Q: What is the target, and how does the starting design sit on it?

A: The target is a DUF4902 domain-containing protein from Gammaproteobacteria, and the sequence shown may be one domain of it. The binder is a minibinder of 93 residues.

Target sequence: MMNTLLQAVALLLPMKIERVFWDGNTLMLFSAGWSFRTESAWRVSKGGELLFACWDGDALDHVSELLGLSIVDVGWLIDAQPIDPFFKLSDGRVLNAFCSSSTEPWLMEFSDGAVYLGNT

Starting design: MEIVISKSLFKRFDKAKEFINVKTNSEFLERFQKLFDLSDDPGNADPEDVKYLYKELMKLIETLTGSKEIKRFFRIIVKRLYSRIIRKLFWRQ

In silico complex, binder last:
């Protein structure tokens, strides 16, 4: 039996971000037990205010600030619509990943081999 | 929309390779095999070379003769292989 994404995440929360990767196209956050990757639009906000996003030239410096924070909650931008995930971080930041492309925009993979994909 | 994929990626890869051998004997297969080998052991591969290979494969998938479903299958496999290479290269640092 396969869990939903939210069920799978709930088993692992809080999820510490042990590594980050950003090359201007692919954002990846990962730990030994999980990976989250997106090639579509994403942004990080706090208290409703945009802090940085995939389109910023200095995004890598800001992505590096996520190192060591923990994901403490995961959900959907629009409740009950499993399309655009949000990740609440331990310092109050929120990462949003969007299904802005027509092909598998985001992917979450767990060490047990379970894979969850965004699809528009 | 959430799509869950089974743990038998390598078993599906074997079937996909057979499919490719029947439909194409081409540039895609060579690069796919290279990315697959890197996912098993990237060694000291330059991340920029891997990124180039990945991007090239993603373009080639769209030119494959086949259904929308088969192209999606290869996109998912190639994305997962690339993620595994990134993990191995950047976890060791």
């Amino acid at each position: 039996m396969m869990n939903t994404l939210l069920q799978a995440v709930a088993l692992l929360l809080p999820m510490k971000i042990e590594r980050v990767f950003w090359d201007g196209n692919t954002l990846m956050l990962f730990s030994a037990g999980w990976s989250f990757r997106t090639e579509s639009a994403w942004r990080v906000s706090k208290g409703g205010e945009l802090l940085f996003a995939c389109w910023d030239g200095d995004a890598l410096d800001h992505v590096s600030e996520l190192l060591g924070l923990s994901i403490v909650d995961v959900g959907w931008l629009i409740d009950a619509q499993p399309i655009d995930p949000f990740f609440k971080l331990s310092d109050g930041r929120v990462l949003n990943a969007f299904c802005s492309s027509s092909t598998e925009p985001w992917l979450m993979e767990f060490s047990d081999g379970a894979v969850y994909l965004g699809n528009t | 929309m959430e799509i869950v994929i089974s743990k038998s990626l390598f078993k599906r890869f074997d079937k996909a390779k057979e499919f490719i051998n029947v439909k194409t004997n081409s540039e895609f297969l060579e690069r796919f095999q290279k990315l697959f080998d890197l996912s098993d052991d990237p060694g000291n591969a330059d991340p920029e070379d891997v990124k180039y290979l990945y991007k090239e494969l993603m373009k080639l998938i769209e030119t494959l003769t086949g259904s929308k479903e088969i192209k999606r299958f290869f996109r998912i496999i190639v994305k997962r292989l690339y993620s595994r290479i990134i993990r191995k290269l950047f976890w060791r640092q």

The working design at the outset touches the target through three parts. Its opening loop runs beside a target strand, where the backbones of the binder's Met1, Ile3 and Ile5 hydrogen-bond with the backbones of the target's Pro82, Leu117 and Val115. On helix 3, the binder's Lys51 pairs with the target's Asp23, and Tyr54 hydrogen-bonds to Glu39. Helix 4 does most of the work. Its Arg72 and Arg75 form salt bridges with the target's Glu104, Arg80 does the same with Glu109, and Ile86, Phe90 and Trp91 lie against a patch that includes Phe21, Met28 and Phe30.

Q: How far can the answers below be trusted?

A: Structures and outcomes alike are computed, not measured. A model's view of each interface decides whether an edit counts as a gain, and no laboratory test stands behind it.

Candidate 1: F90L

Q: Position 90 is near the end of the binder's helix 4. Can the F90L variant out-bind the working design?

A: Yes, it is predicted to, and by a large margin, so F90L is carried forward. The old Phe90 lies against the target's Phe21, and its backbone hydrogen-bonds to Arg19. Leu90 keeps that backbone bond but rests on Arg19 and Phe30 instead. Neighbors shift too: the binder's Ile86 gains contact with Phe30, while Lys79 trades its salt bridge with Glu39 for one with Glu104. A likely reason is that the smaller, still greasy side chain fits this patch better than the bulky ring.

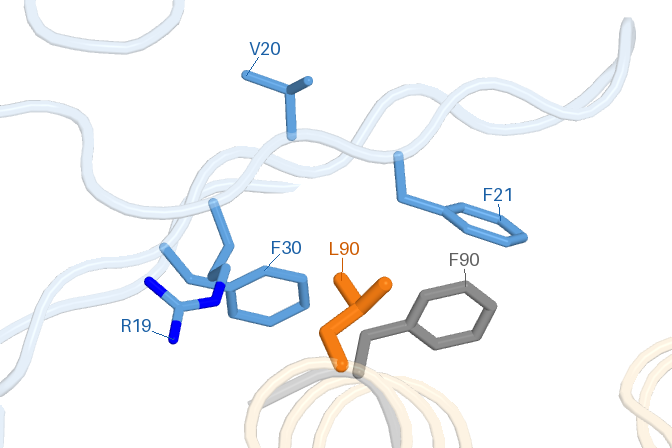
Close-up of F90L, with the old side chain in gray, the new one in orange and the target's Arg19, Val20, Phe21 and Phe30 in blue. These views use one predicted model apiece and draw its polar contacts as dashes; a bond that most other predictions lack is treated as absent in the text.

Candidate 2: L90A

Q: The same position can be trimmed further. How would L90A change the interaction with the target?

A: It would weaken it greatly, by prediction, and the working design keeps Leu90. Ala90 still touches the target's Arg19 and Phe30, but the backbone hydrogen bond to Arg19 is gone. Elsewhere, the binder's Lys79 swings its salt bridge from Glu104 back to Glu39, and Tyr82 loses Met28. Alanine probably offers too little greasy surface here. Taken with the previous candidate, this suggests a side chain of middling size at position 90.

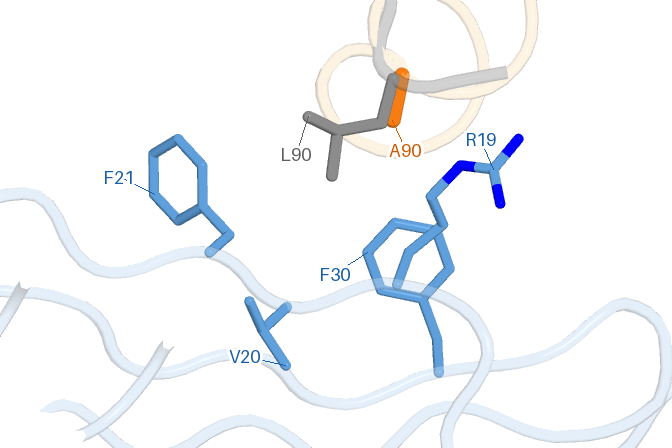
Close-up of L90A, with the target's Arg19, Val20, Phe21 and Phe30.

Candidate 3: R72E

Q: Arg72 sits on helix 4, well before position 90. In a hypothetical where the working design acquires R72E, which direction would binding move?

A: Downward, most likely, and a long way, so the edit is dropped. In the working design, Arg72 forms a salt bridge with the target's Glu104. With Glu72, the model no longer settles on a trustworthy pose, so there are no new contacts to read. The charge reversal offers a plausible reason: a negative side chain would face a negative Glu104, and like charges repel.

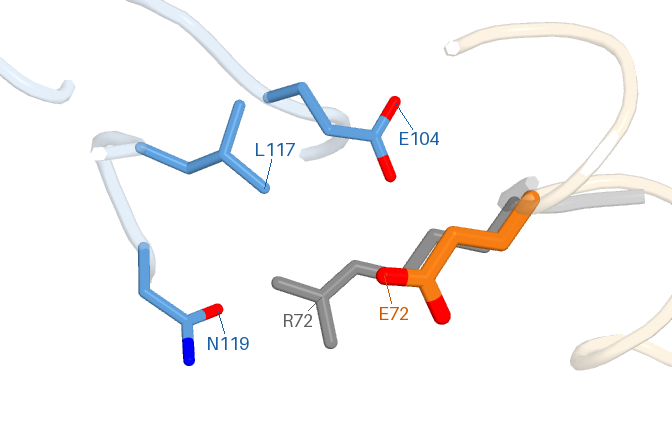
Close-up of R72E, the variant laid onto the earlier design's pose, with the target's Glu104, Leu117 and Asn119.

Candidate 4: K51H

Q: Lys51 belongs to the binder's helix 3. Which direction does binding move with K51H?

A: Downward, and sharply, in the model's estimate; Lys51 stays. That lysine forms a salt bridge with the target's Asp23 and also hydrogen-bonds to its backbone. The histidine variant gives no dependable pose, so what replaces those contacts is unknown. Histidine is shorter and often uncharged, which probably makes it a poorer partner for an acidic residue.

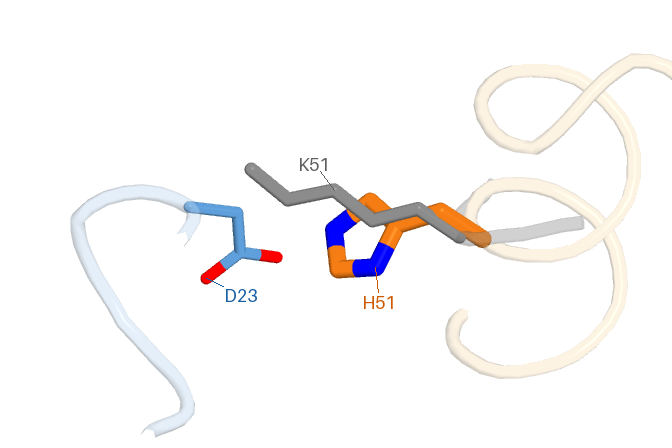
Close-up of K51H, with the target's Asp23.

Candidate 5: S83L

Q: Ser83 is on helix 4, facing the target's strands. Can the S83L variant out-bind the working design?

A: No, it is predicted to fall far short, and Ser83 is retained. The serine makes only light contact with the target's Met28, Phe30 and Arg37. Although two of those three are greasy, the larger leucine leaves the model without a firm pose. Perhaps there is too little room for the added bulk, though with no new contacts to inspect, this remains a guess.

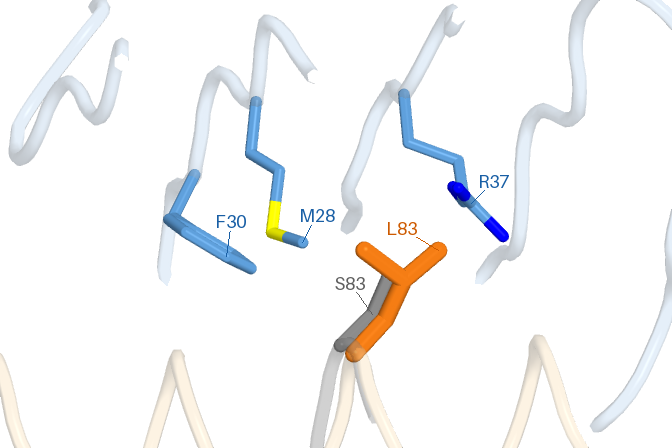
Close-up of S83L, the variant laid onto the earlier design's pose, with the target's Met28, Phe30 and Arg37.

Candidate 6: I76S

Q: Ile76 is also on helix 4. How would I76S change the interaction with the target?

A: It would weaken it severely, according to the prediction, so the working design is unchanged. Ile76 rests against the target's Leu117, one greasy side chain on another. With Ser76, no reliable placement emerges. The likely cost is the loss of that greasy contact, since serine is both smaller and polar.

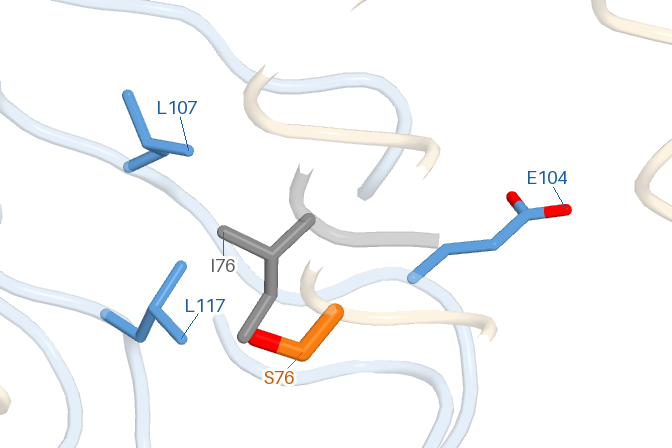
Close-up of I76S, with the target's Glu104, Leu107 and Leu117.

Candidate 7: K79E

Q: Lys79, on helix 4, has both positive and negative target residues nearby. In a hypothetical where the working design acquires K79E, which direction would binding move?

A: Downward, most likely, by a large step; the lysine remains. Lys79 forms a salt bridge with the target's Glu104 and hydrogen-bonds to the backbones of Thr103 and Glu104, despite lying close to the like-charged Arg37. A glutamate might have suited Arg37, yet the model finds no convincing pose for it. The lost attraction to Glu104 probably matters more than any relief beside Arg37.

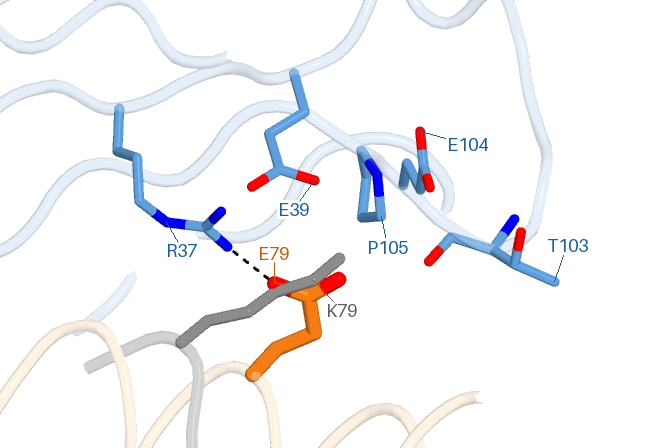
Close-up of K79E, with the target's Arg37, Glu39, Thr103, Glu104 and Pro105.

Candidate 8: R72Y

Q: Position 72 comes up again, this time with an aromatic side chain. Which direction does binding move with R72Y?

A: Downward, again by a wide margin in the computed ranking, and Arg72 is kept. The contact at stake is the same salt bridge with the target's Glu104. Tyrosine brings no negative charge, yet the pose is still lost. Both replacements at this position remove the positive charge, so that charge is probably what Glu104 calls for.

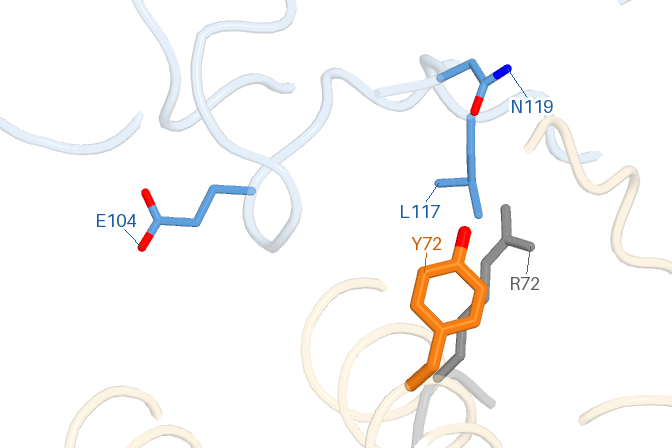
Close-up of R72Y, with the target's Glu104, Leu117 and Asn119.

Candidate 9: W91N

Q: Trp91 is close to the binder's C-terminal end. Can the W91N variant out-bind the working design?

A: Yes, the model expects a plain improvement, and W91N joins the working design. Trp91 spreads over the target's Glu18, Arg19, Phe30 and Ser31. Asn91 gives up that broad contact and makes a hydrogen bond to Arg19, while the neighboring Leu90 loses its own backbone bond to the same residue. A small polar side chain may simply suit the charged Arg19 better than a large aromatic one.

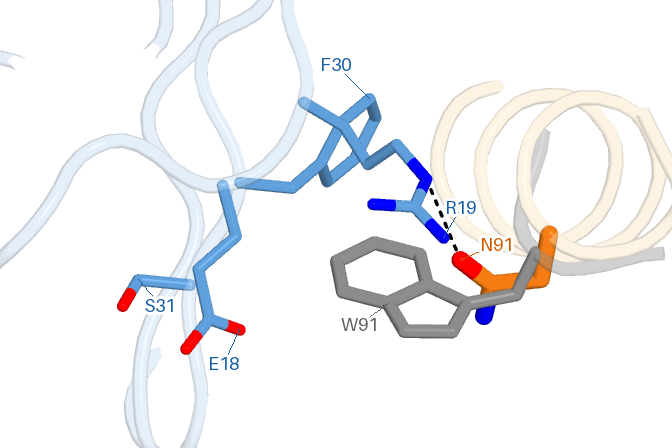
Close-up of W91N, with the target's Glu18, Arg19, Phe30 and Ser31.

Candidate 10: S83D

Q: Ser83 now hydrogen-bonds to the target's Arg37. How would S83D change the interaction with the target?

A: It would weaken it markedly, by prediction, and serine holds its place. Charge alone would suggest the opposite, since aspartate is negative and Arg37 positive. Instead the model loses its confident pose, and the known contacts do not explain why. What can be said is that neither a larger greasy residue nor an acidic one is tolerated here.

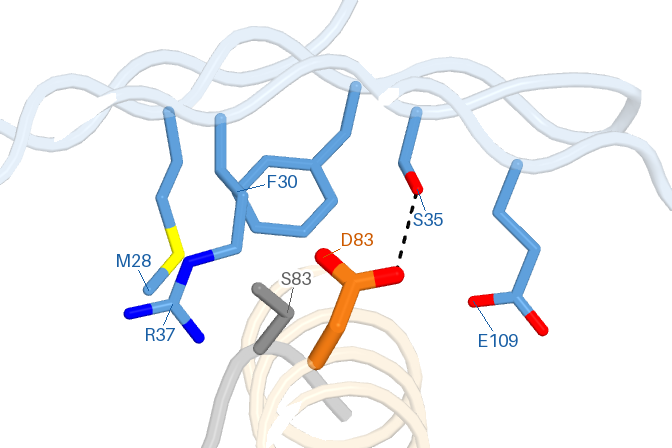
Close-up of S83D, with the target's Met28, Phe30, Ser35, Arg37 and Glu109.

Candidate 11: I76L

Q: Leucine is a close relative of isoleucine. In a hypothetical where the working design acquires I76L, which direction would binding move?

A: Downward, most likely, though less steeply than with serine at this position; Ile76 stays. Both side chains rest on the target's Glu104 and Leu117, so the direct contacts look alike. Elsewhere, the binder's Lys55 gains contact with Asn25, and Arg80 loses Leu107. These small changes don't clearly account for the drop; the different shape of leucine may play a part.

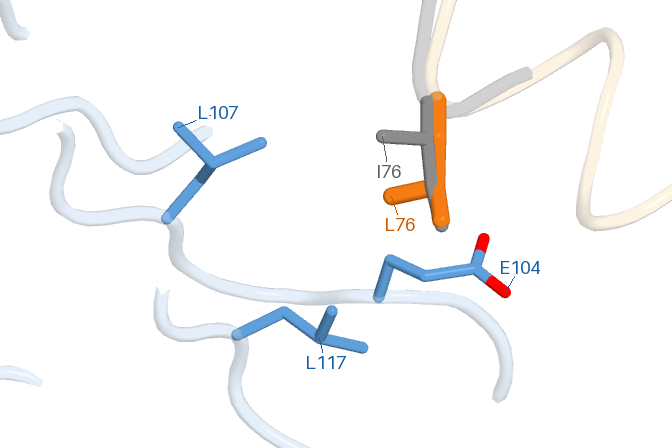
Close-up of I76L, with the target's Glu104, Leu107 and Leu117.

Candidate 12: E2V and Y82H

Q: Two edits arrive together, E2V in the opening loop and Y82H on helix 4. Which direction does binding move with the pair?

A: Upward, by a plain step in the prediction, and both edits are carried forward. Glu2 has no steady contact in the working design, whereas Val2 rests on the target's Tyr116. Tyr82 hydrogen-bonds to Asp23 and touches Met28; His82 keeps Met28 and hydrogen-bonds to Arg37 instead. Around them, the binder's Lys79 moves its salt bridge from Glu104 to Glu39, and Lys51 loses its salt bridge with Asp23 . Greasy contact at Tyr116 could help, but neither edit is tested alone, so the gain belongs to the pair.

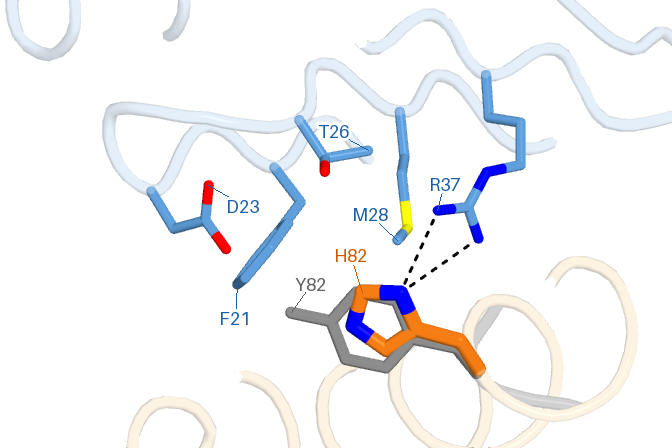
Close-up of Y82H, with the target's Phe21, Asp23, Thr26, Met28 and Arg37.

Candidate 13: V4K

Q: Val4 is in the binder's opening loop. Can the V4K variant out-bind the working design?

A: No, it is predicted to tie, so Val4 is left in place. The valine only grazes the target's Val115, while Lys4 settles against the target's Met2. One slight contact gives way to another, which probably explains why even a change from greasy to charged makes little difference.

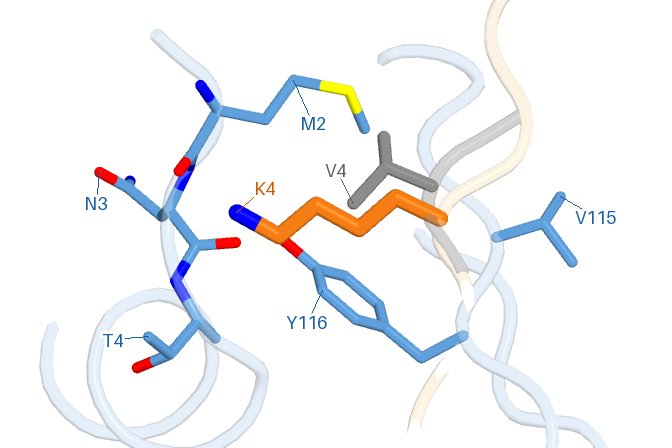
Close-up of V4K, with the target's Met2, Asn3, Thr4, Val115 and Tyr116.

Candidate 14: I3E

Q: Ile3 is the loop residue just before. How would I3E change the interaction with the target?

A: It likely wouldn't change it, on the model's reckoning, and the working design keeps Ile3. Either side chain makes only glancing contact with the target's Val115, Tyr116 and Leu117. With so little resting on this side chain, its charge and greasiness probably count for little.

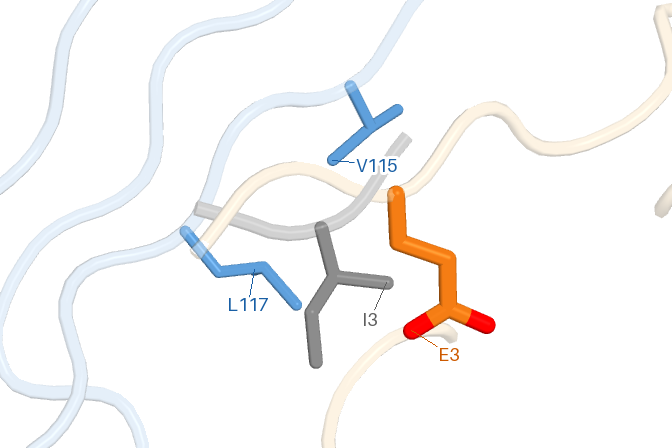
Close-up of I3E, with the target's Val115 and Leu117.

Candidate 15: K7P

Q: Lys7 is further along the same loop. In a hypothetical where the working design acquires K7P, which direction would binding move?

A: Probably nowhere; the prediction stays flat, and the edit is not adopted. Neither Lys7 nor Pro7 holds a lasting contact with the target. Lys7 does reach Asp112 in the starting design, but that contact has already faded from the working design, so there is probably little left to lose.

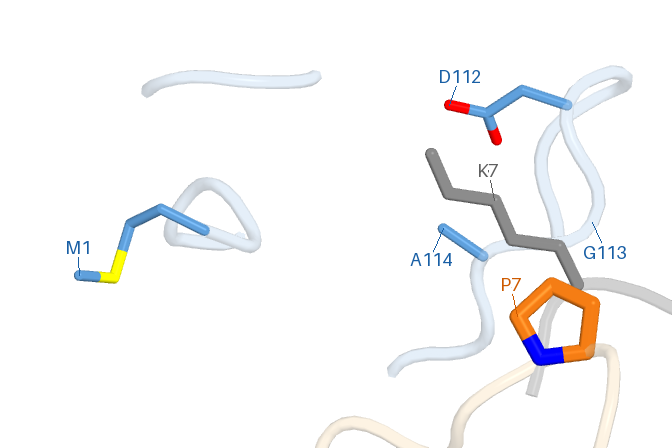
Close-up of K7P, with the target's Met1, Asp112, Gly113 and Ala114.

Candidate 16: D46E and K51R

Q: Another pair comes together: D46E in a loop and K51R on helix 3. Which direction does binding move?

A: Nowhere; it is expected to stay flat, and neither edit is taken up. Position 46 has no steady target contact before or after. Arg51 keeps the hydrogen bond to the backbone of the target's Asp23 and adds a salt bridge with it, while the binder's His82 loses its packing against Arg37. Arginine preserves lysine's positive charge, which may be why the swap is tolerated, though the two edits are not separated.

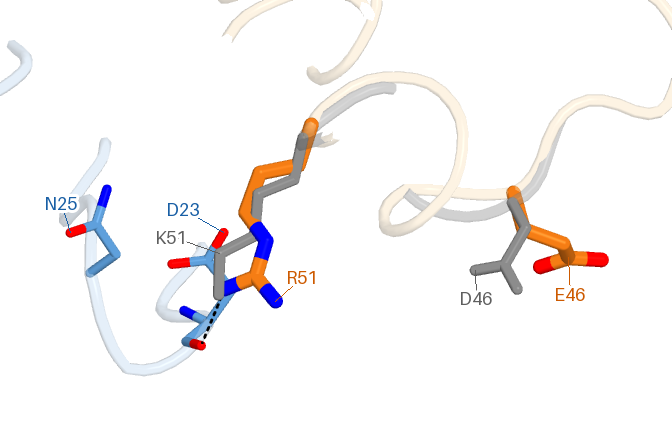
Close-up of K51R and D46E, with the target's Asp23 and Asn25.

Candidate 17: I5L

Q: Ile5 lies in the opening loop, beside the target's strand. Can the I5L variant out-bind the working design?

A: No, the model calls it a tie, and Ile5 remains. The isoleucine brushes the target's Gly113 and Val115. Leu5 shows a hydrogen bond between its backbone and that of Val115, but the prediction does not improve with it. The two side chains are alike in size and greasiness, which fits a flat result.

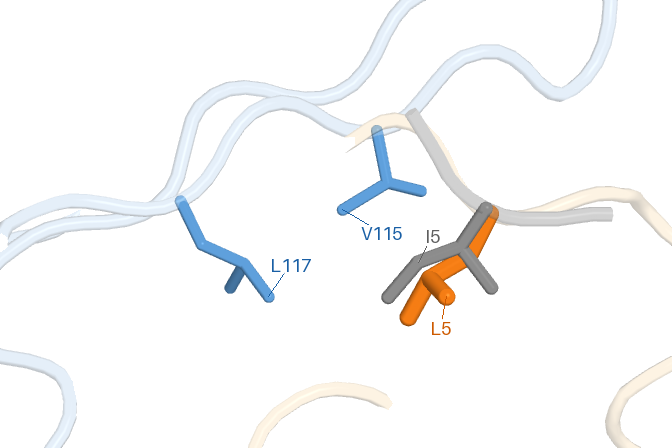
Close-up of I5L, with the target's Val115 and Leu117.

The final design

Q: Which design stands at the end?

A: The best is the working design left by the E2V and Y82H pair, which also carries F90L and W91N. It is predicted to be far better than the starting design, with a confident modelled interface.

Final design: MVIVISKSLFKRFDKAKEFINVKTNSEFLERFQKLFDLSDDPGNADPEDVKYLYKELMKLIETLTGSKEIKRFFRIIVKRLHSRIIRKLLNRQ

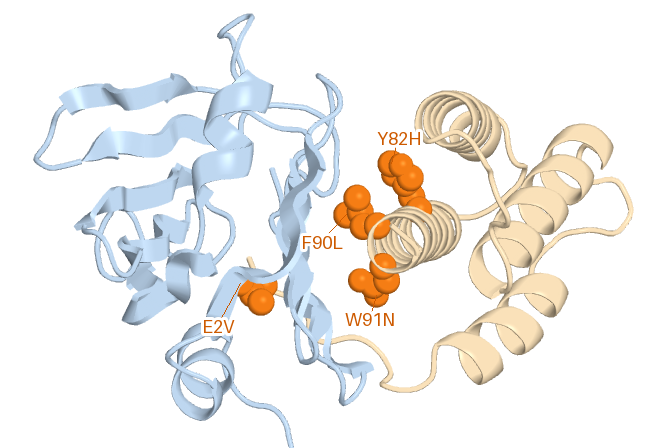
The whole final complex, with the target in pale blue, the binder in pale orange and the side chains that differ from the start as orange spheres.

What this target wants from a binder

Q: Which positions carry the interface, and what does each need?

A: The predictions favor positive charge where helices 3 and 4 meet the target's acidic residues. Arg72 answers Glu104, and neither glutamate nor tyrosine can replace it. Lys79 works among Glu39, Glu104 and Arg37, and glutamate fails there. Lys51 answers Asp23; histidine fails, while arginine appears acceptable, though it was tried only alongside D46E.

The greasy positions want a particular size. Isoleucine is favored at 76, against Leu117, over both leucine and serine. Leucine is favored at 90, near Arg19 and Phe30, over the larger phenylalanine and the smaller alanine. Next to it, asparagine at 91 is preferred to tryptophan, probably because it suits Arg19. Ser83 is best left alone, since leucine and aspartate both fail.

Q: What remains open, and what should be avoided?

A: Val2 and His82 are favored as a pair, and their separate shares are unknown. Tyr54, Arg75, Arg80, Ile86 and Arg87 also touch the target in the final model, but no edit tests them. The single swaps tried at loop positions 3, 4, 5 and 7 neither help nor hurt, so the predictions give little reason to expect gains from similar changes there. Above all, they favor avoiding edits that put negative charge beside Glu104, strip the positive charge from position 72, or shrink the greasy side chains at 76 and 90.